The starting design is an 88-residue minibinder that rests its second and third helices, and the loop that follows them, against a mostly helical patch of a periplasmic protein from Enterobacteriaceae.

Target sequence: MFNKFVATLAFLPAISMASENADKLMQKAVASAECSAYLTVVYENTHKAEGLKIKKHAEKYLSSMKSVLASPYGKEHIKNGLYAHSGIDFDDNFYAGIIFSGTITDIRQSIKDAIPLDISASLPYEELKTRWADEAERRYNASNCDLLE

Starting binder sequence: MDEVIALLKEFIRLGQKPSPDQIRSIRQLMEAILKAVRAMEKILASPGAPLLSPEDRARIAETAKTGSRAFVEIRELLHELGVDIPVQ

This is the structural model for those sequences.
């Protein structure tokens, strides 16, 4: 009885650390993709370059997401879950690219949704782009993207 | 609305511009979308909105969101074609 309990406790830390590591990598991947997306929206609408920061966040995304995709979690929930309907088994760079592109698309749309149509309909298009860039920058700062490791 | 978006994407692909008549028709559609979105948002903001089921409120909100997104996409596609049509 006691030896069985001790053996069980020895497994709990290892299982917890493996699960925590996969969760941390996924959280880092999501945060990095979102931070890169915010600056992408700023650039698209103002042509002001944060190019090194965009690239840095994208590289952190790719590193973290490829580790997730190589894990049992990524195989079960991403490749065989979200993308199983493709019928094709692509390499991890392709899946990471699709997910990244989807994140940018979703963030861009969320930023546009943040401005009520009454406001966005009446503004000159260049002022509307400025509003989108301002919201993206607000989200970048609110997410503490410059502190992301 | 999807038909106009598809038409504008085809103009961009072909490097062509909408005619003045097509621009007028698109402006009329944009005005109709704005009016419909305003009406739906007014319903949701009204004192009577809690009398609607949660499902009906969600359906109205989603329809307004779809209309708003279509309006903005039409503006963006027109901008790629060199046209800017703000609407009151």
């Amino acid at each position: 009885m006691f030896n069985k309990f001790v053996a069980t406790l020895a497994f709990l830390p290892a299982i917890s650390m493996a699960s925590e590591n996969a969760d941390k990598l996924m959280q880092k991947a999501v945060a990095s993709a979102e931070c890169s997306a915010y600056l992408t929206v700023v650039y698209e609408n103002t042509h002001k370059a944060e190019g090194l920061k965009i690239k840095k966040h994208a590289e952190k995304y790719l590193s973290s997401m490829k580790s997730v995709l190589a894990s049992p979690y990524g195989k079960e929930h991403i490749k065989n879950g979200l993308y199983a309907h493709s019928g094709i088994d692509f390499d991890d760079n392709f899946y990471a690219g699709i997910i990244f592109s989807g994140t940018i698309t979703d963030i861009r749309q969320s930023i546009k949704d943040a401005i009520p149509l009454d406001i966005s309909a009446s503004l000159p298009y260049e002022e509307l782009k400025t509003r989108w860039a301002d919201e993206a920058e607000r989200r970048y700062n609110a997410s503490n993207c410059d502190l992301l490791e | 609305m999807d038909e106009v978006i598809a038409l504008l994407k085809e103009f961009i692909r072909l490097g062509q511009k909408p005619s003045p008549d097509q621009i007028r028709s698109i402006r009329q559609l944009m005005e109709a979308i704005l009016k419909a979105v305003r009406a739906m948002e007014k319903i949701l903001a009204s004192p009577g909105a809690p009398l609607l089921s949660p499902e009906d409120r969600a359906r109205i909100a989603e329809t307004a969101k779809t209309g708003s997104r279509a309006f903005v996409e039409i503006r963006e596609l027109l901008h790629e074609l060199g046209v800017d049509i703000p609407v009151q």

All structures and binding changes come from a prediction model's assessment of each variant's interface, and none is measured.

Binder residues L34, V37, S68 and F71 gather around the target's L117, with L34 and F71 also reaching A121, while the binder's V72 lies against the target's W132. Salt bridges join the binder's R38, R69 and E76 to the target's D118, D113 and K112, respectively. Further along, binder residues R75, D84 and V87 hydrogen-bond to the target backbone between S120 and Y125. Each design below is made from, and compared with, the best one so far, called the template. At first this is the starting design.

R69→K, in the binder's third helix, is predicted to diminish binding sharply. In the template, R69 lies against the target's Q109 and forms a salt bridge with D113, whereas the lysine design cannot be placed reliably on the target. Lysine keeps the positive charge, so arginine's longer reach or broad hydrogen-bonding head probably matters as well.

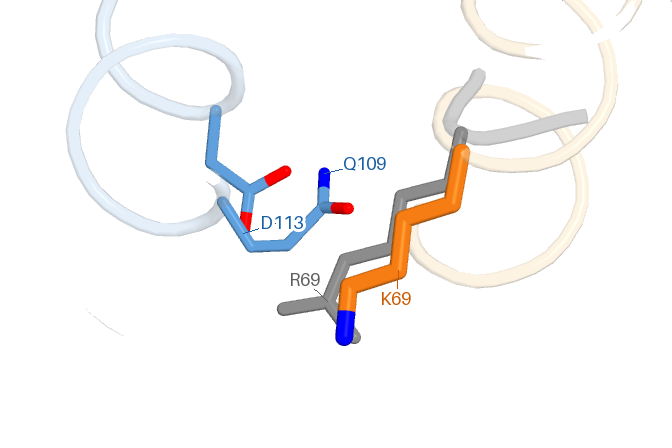
R69→K overlaid on the template's pose near target Q109 and D113, with the old side chain in gray, the new one in orange and target residues in blue. In every panel, a dashed line is a polar contact in that particular model; the text counts only contacts that most of the models share.

E76→R, two turns along the same helix, ranks far lower. The glutamate pairs with the target's K112 and rests against Y125 and W132. With arginine there is no dependable bound arrangement to inspect, but a positive charge facing K112 would be expected to turn attraction into repulsion.

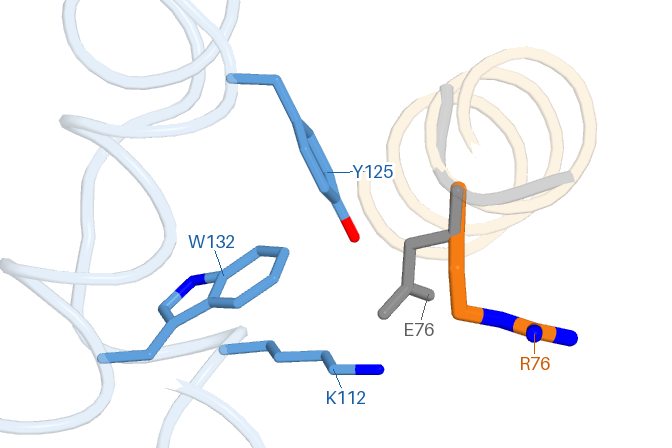
E76→R overlaid on the template's pose, with target K112, Y125 and W132.

With R75→E, computed binding goes down steeply. The binder's R75 donates hydrogen bonds to the backbone of target S120, A121 and L123, where a helix gives way to a loop. The variant's position is uncertain, though the chemistry suggests a cause: backbone carbonyls at the end of a helix welcome a positive donor, and glutamate is a negative acceptor.

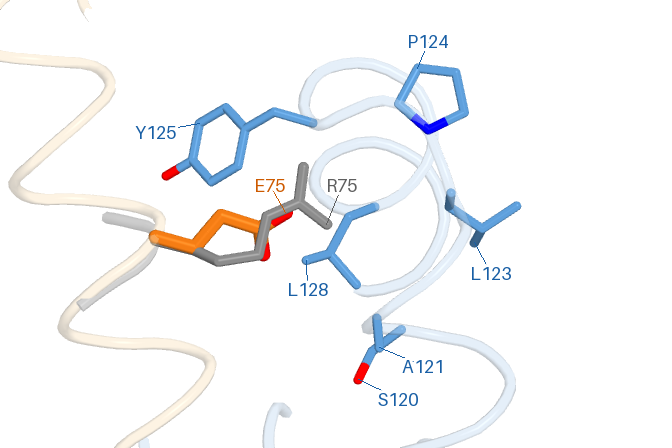
R75→E overlaid on the template's pose, with target residues including S120, A121 and L123.

L34→N, in the second helix, is predicted to be very damaging. Leucine covers the target's L117 and A121, and without it the model settles on no convincing complex. Asparagine is similar in size but polar, and would probably give up water here without finding a hydrogen-bond partner in return.

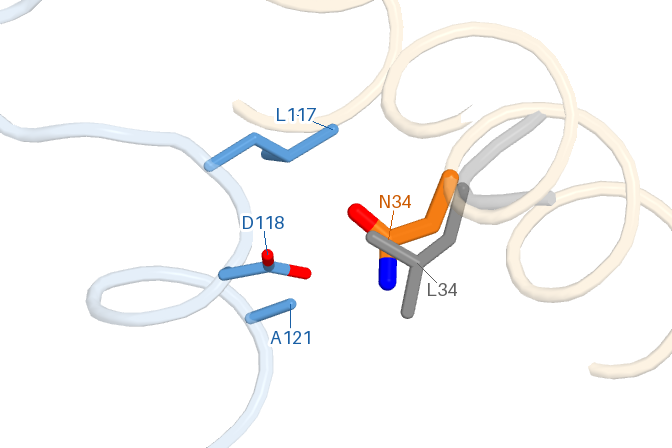
L34→N overlaid on the template's pose, with target L117, D118 and A121.

H79→L, near the end of the third helix, ranks far below the template. The histidine ring lies against the target's Y125, while the leucine design has no trustworthy placement. Hydrophobicity alone seems insufficient at this position, which may need a flat ring, a polar group or both.

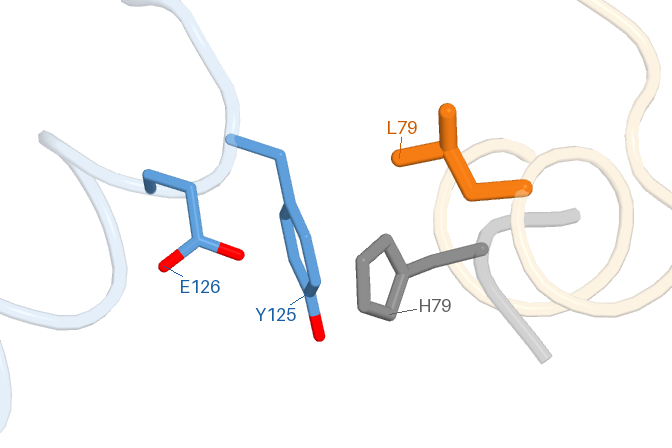
H79→L beside target Y125 and E126.

K65→Y, earlier in the third helix, is predicted to diminish binding greatly. K65 only grazes the target's D113, and the variant's position is unresolved, so the contacts do not explain a loss this large. Removing a positive charge near the aspartate or adding a bulky ring could each contribute.

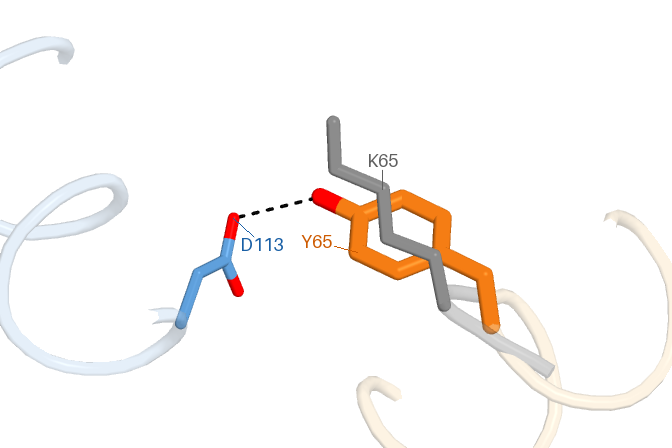
K65→Y beside target D113.

Q88→L, at the binder's last residue, is predicted to be tolerated, with the ranking about unchanged. Glutamine has only a glancing contact with the target's S122, and leucine makes a backbone-to-backbone hydrogen bond with A121. That bond does not involve the side chain and brings no evident gain, so the template keeps Q88.

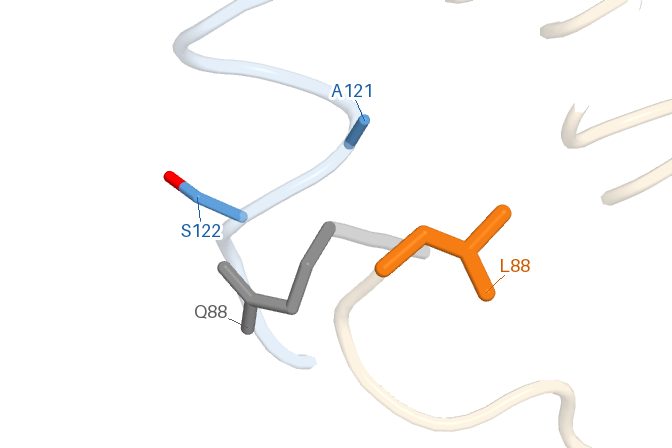
Q88→L with target A121 and S122.

Computed binding goes down with R69→Q. Glutamine still lies against the target's Q109, and it both touches and hydrogen-bonds to D113. The salt bridge is gone, however, and a neutral hydrogen bond appears to be only a partial substitute.

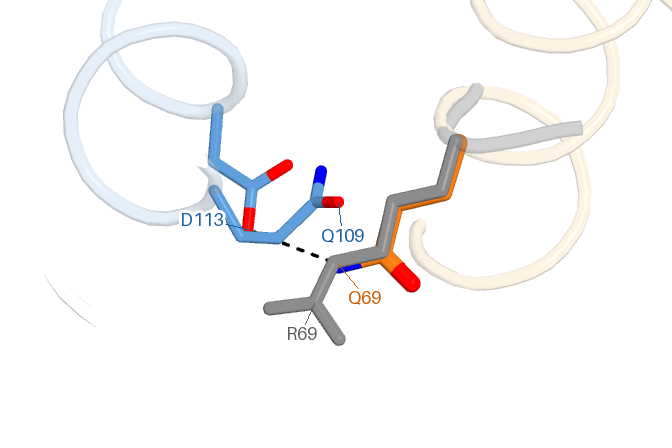
R69→Q with target Q109 and D113.

R69→L ranks much lower than the template. Leucine can offer the target's D113 neither arginine's charge nor its hydrogen bonds, and no reliable complex emerges. Together with the milder loss for glutamine, this suggests that a purely nonpolar side chain is a poor match for Q109 and D113.

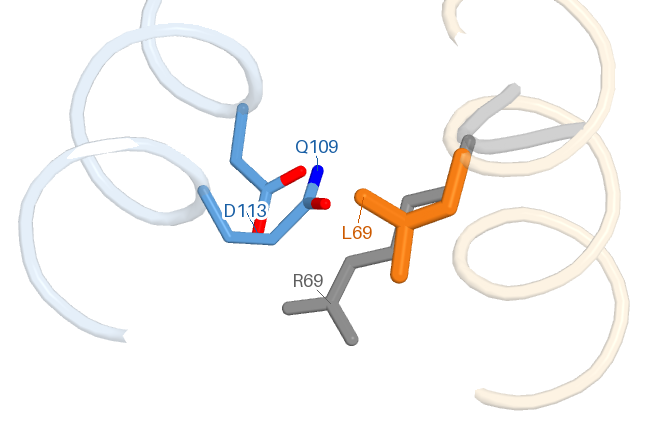
R69→L overlaid on the template's pose, with target Q109 and D113.

R69→Y gives a poorer predicted binder, though the drop is smaller than with leucine or lysine. Tyrosine is long and carries a hydroxyl, but cannot reproduce the salt bridge to the target's D113. The placement is too uncertain to say what it touches instead.

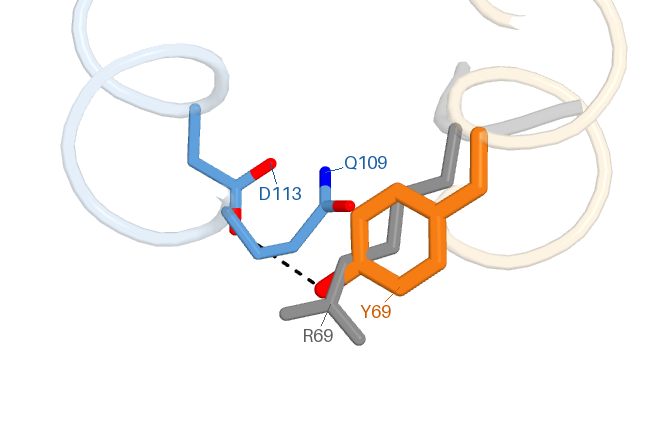
R69→Y with target Q109 and D113.

R75→K is predicted to boost binding strongly. Where arginine bonds to the backbone of target S120, A121 and L123, lysine keeps just the bond to L123 and settles against L128. Its slimmer tip may fit the end of the target helix more comfortably while retaining the positive charge that glutamate lacks. The same swap is very damaging at position 69, so how conservative a change is depends on its surroundings. This design becomes the template.

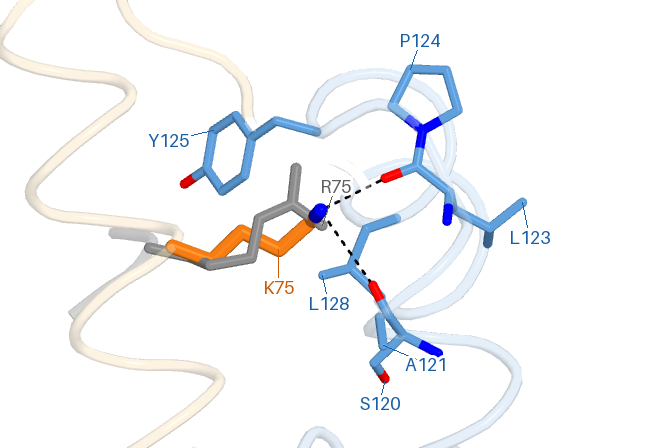
R75→K with target S120, A121, L123, P124, Y125 and L128.

G67→M, made on the K75 template, ranks higher and is also carried forward. Neither glycine nor methionine keeps up any contact with the target, so the interface does not account for the gain. The position lies within the third helix, and methionine favors helical structure much more than glycine does. It may steady the segment that presents the binder's S68, R69 and F71, or improve packing within the binder.

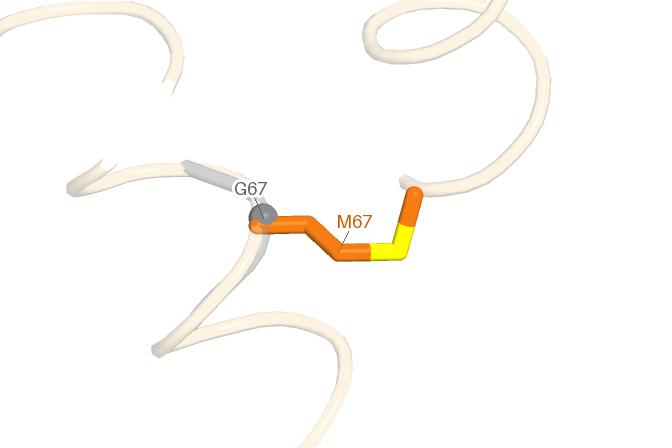
G67→M in the binder, with no target residue near enough to be drawn.

R69→Y, now on the template carrying M67 and K75, is predicted to be severely damaging. Tyrosine lies against the target's Q109 and D113 and replaces the salt bridge to D113 with a hydrogen bond. Other contacts shift too. The binder's K75 gains a bond to the backbone of target A121 and contact with Y125, while the binder's E76 gains a hydrogen bond to Y125 but loses its salt bridge with K112 and its contact with W132. The new contacts apparently do not make up for those lost, and R69 stays.

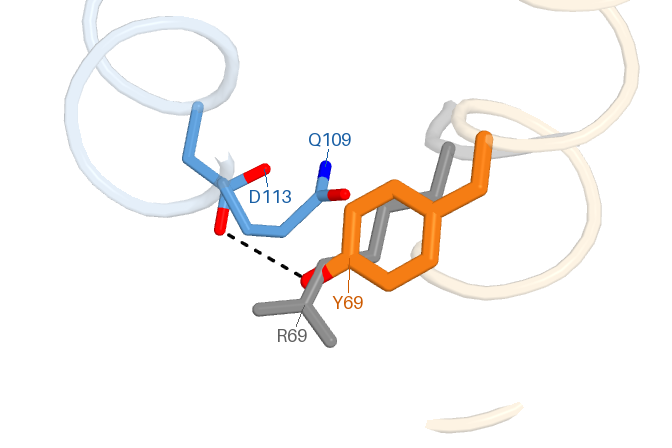
R69→Y on the updated template, with target Q109 and D113.

V72→I leaves computed binding about where it is. Valine touches the target's W132, and isoleucine, with its extra carbon, reaches L117 as well. There seems to be room for a slightly larger nonpolar side chain but little reward for it, and the template retains valine.

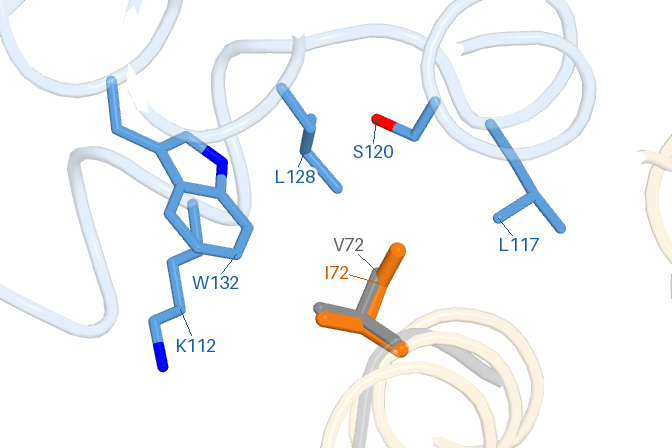
V72→I among target K112, L117, S120, L128 and W132.

I85→L, in the binder's closing loop, ranks about level with the template. Either side chain only brushes the target's A121. The variant recovers the hydrogen bond from binder D84 to the backbone of target Y125, which is present in the starting design but not in the current template. This makes no clear difference, and the change is not kept.

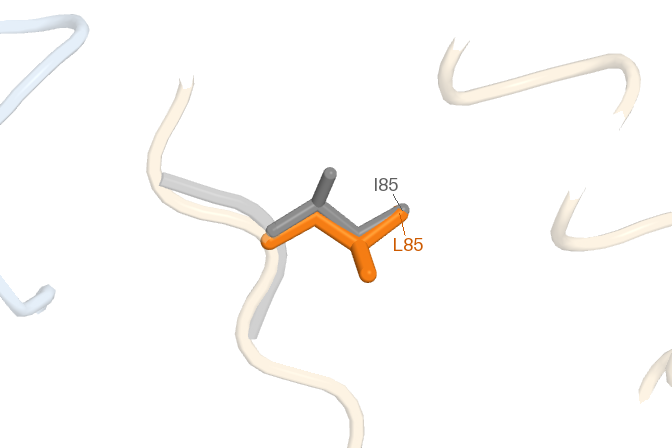
I85→L in the binder, with no target residue close enough to appear.

H79→Y makes a better predicted binder. Tyrosine preserves histidine's contact with the target's Y125 and extends to E126, which it touches and hydrogen-bonds to. Nearby, the binder's K75 now lies against Y125, its E76 hydrogen-bonds to that same target residue, and its D84 meets the target's P124. Given the result with leucine, a plausible reading is that a ring suits Y125 and a longer ring with a polar tip can also engage E126. Y79 joins M67 and K75 in the template.

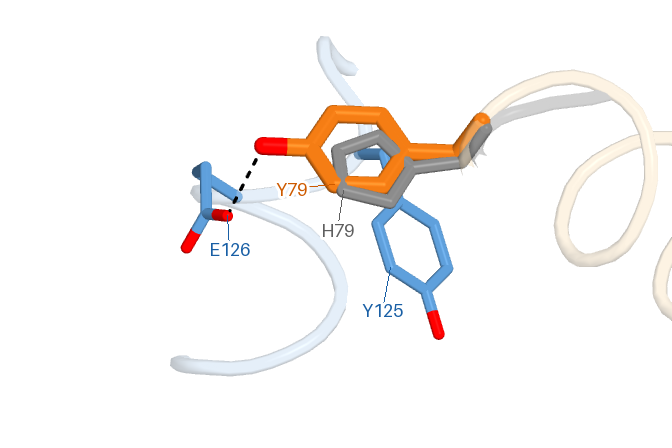
H79→Y beside target Y125 and E126.

E76→R, repeated on this template, is predicted to diminish binding. Glutamate here forms a salt bridge with the target's K112, hydrogen-bonds to Y125 and lies against Y125 and W132. Arginine keeps only the packing with Y125, and the binder's D84 loses its hold on target P124 and the Y125 backbone. The penalty is smaller than on the starting design, perhaps because the improved surroundings keep the binder seated, but charge reversal is unfavorable in both settings.

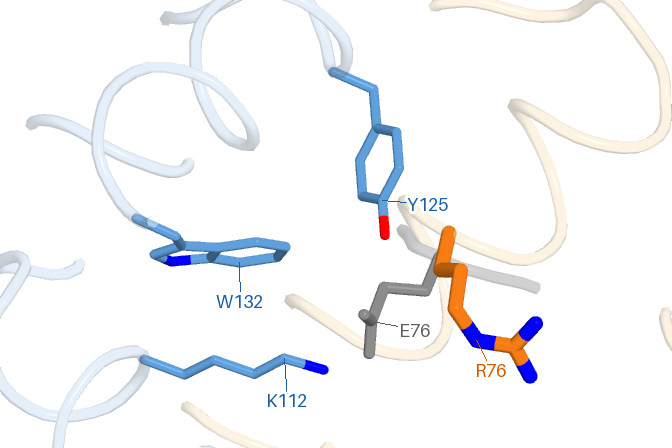
E76→R with target K112, Y125 and W132.

Q88→N has no appreciable effect on predicted binding. Like glutamine, the shorter asparagine scarcely reaches the target's S122. As with leucine at this position, the terminal side chain seems to matter little, and the template is unchanged.

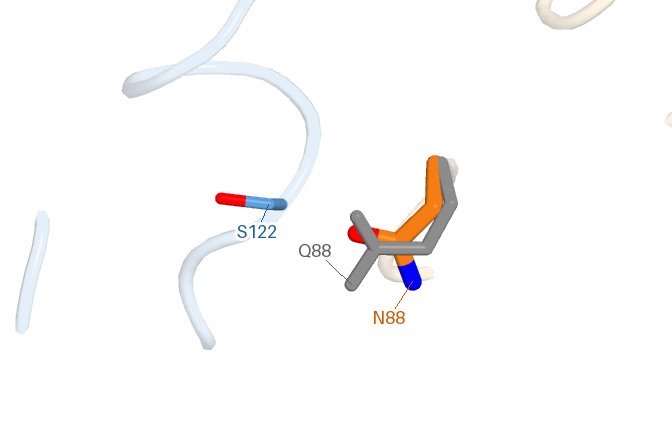
Q88→N beside target S122.

The best design overall is G67→M/R75→K/H79→Y, which ranks far higher than the starting design and has a confidently predicted interface.

Its sequence: MDEVIALLKEFIRLGQKPSPDQIRSIRQLMEAILKAVRAMEKILASPGAPLLSPEDRARIAETAKTMSRAFVEIKELLYELGVDIPVQ

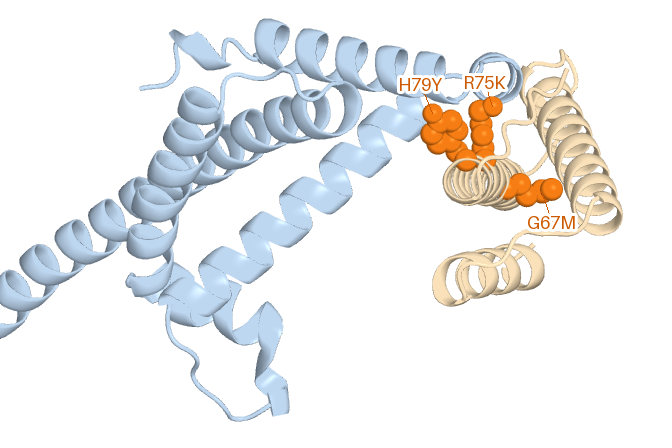
The whole final complex, with the target in pale blue, the binder in pale orange and the side chains changed by G67→M/R75→K/H79→Y as orange spheres.

The predictions favor a binder that covers the target's L117, A121 and W132 with a largely nonpolar surface, supplied here by L34, V37, S68, F71 and V72. Of these, position 34 fares badly with polar asparagine and position 72 accepts valine or isoleucine, while the case for the others rests on their modelled contacts alone. Around that surface they favor matched charges: arginine at binder position 69 for the target's D113, and glutamate at 76 for K112. The binder's R38 pairs with the target's D118 but is untested, and K65 is worth keeping despite its slight contact.

Around the target's loop at L123 and P124, the preferred binder side chains are lysine at 75, bonding to the L123 backbone and lying against Y125 and L128, and tyrosine at 79, spanning Y125 and E126. The binder's D84, P86 and V87 line the target from A121 to Y125, whereas positions 85 and 88 tolerate the changes tried. Away from the interface, methionine is favored over glycine at 67, possibly for a steadier helix. The predictions argue against replacing R69, even with lysine, against reversing the charge at 75 or 76, and against asparagine at 34, tyrosine at 65 or leucine at 79.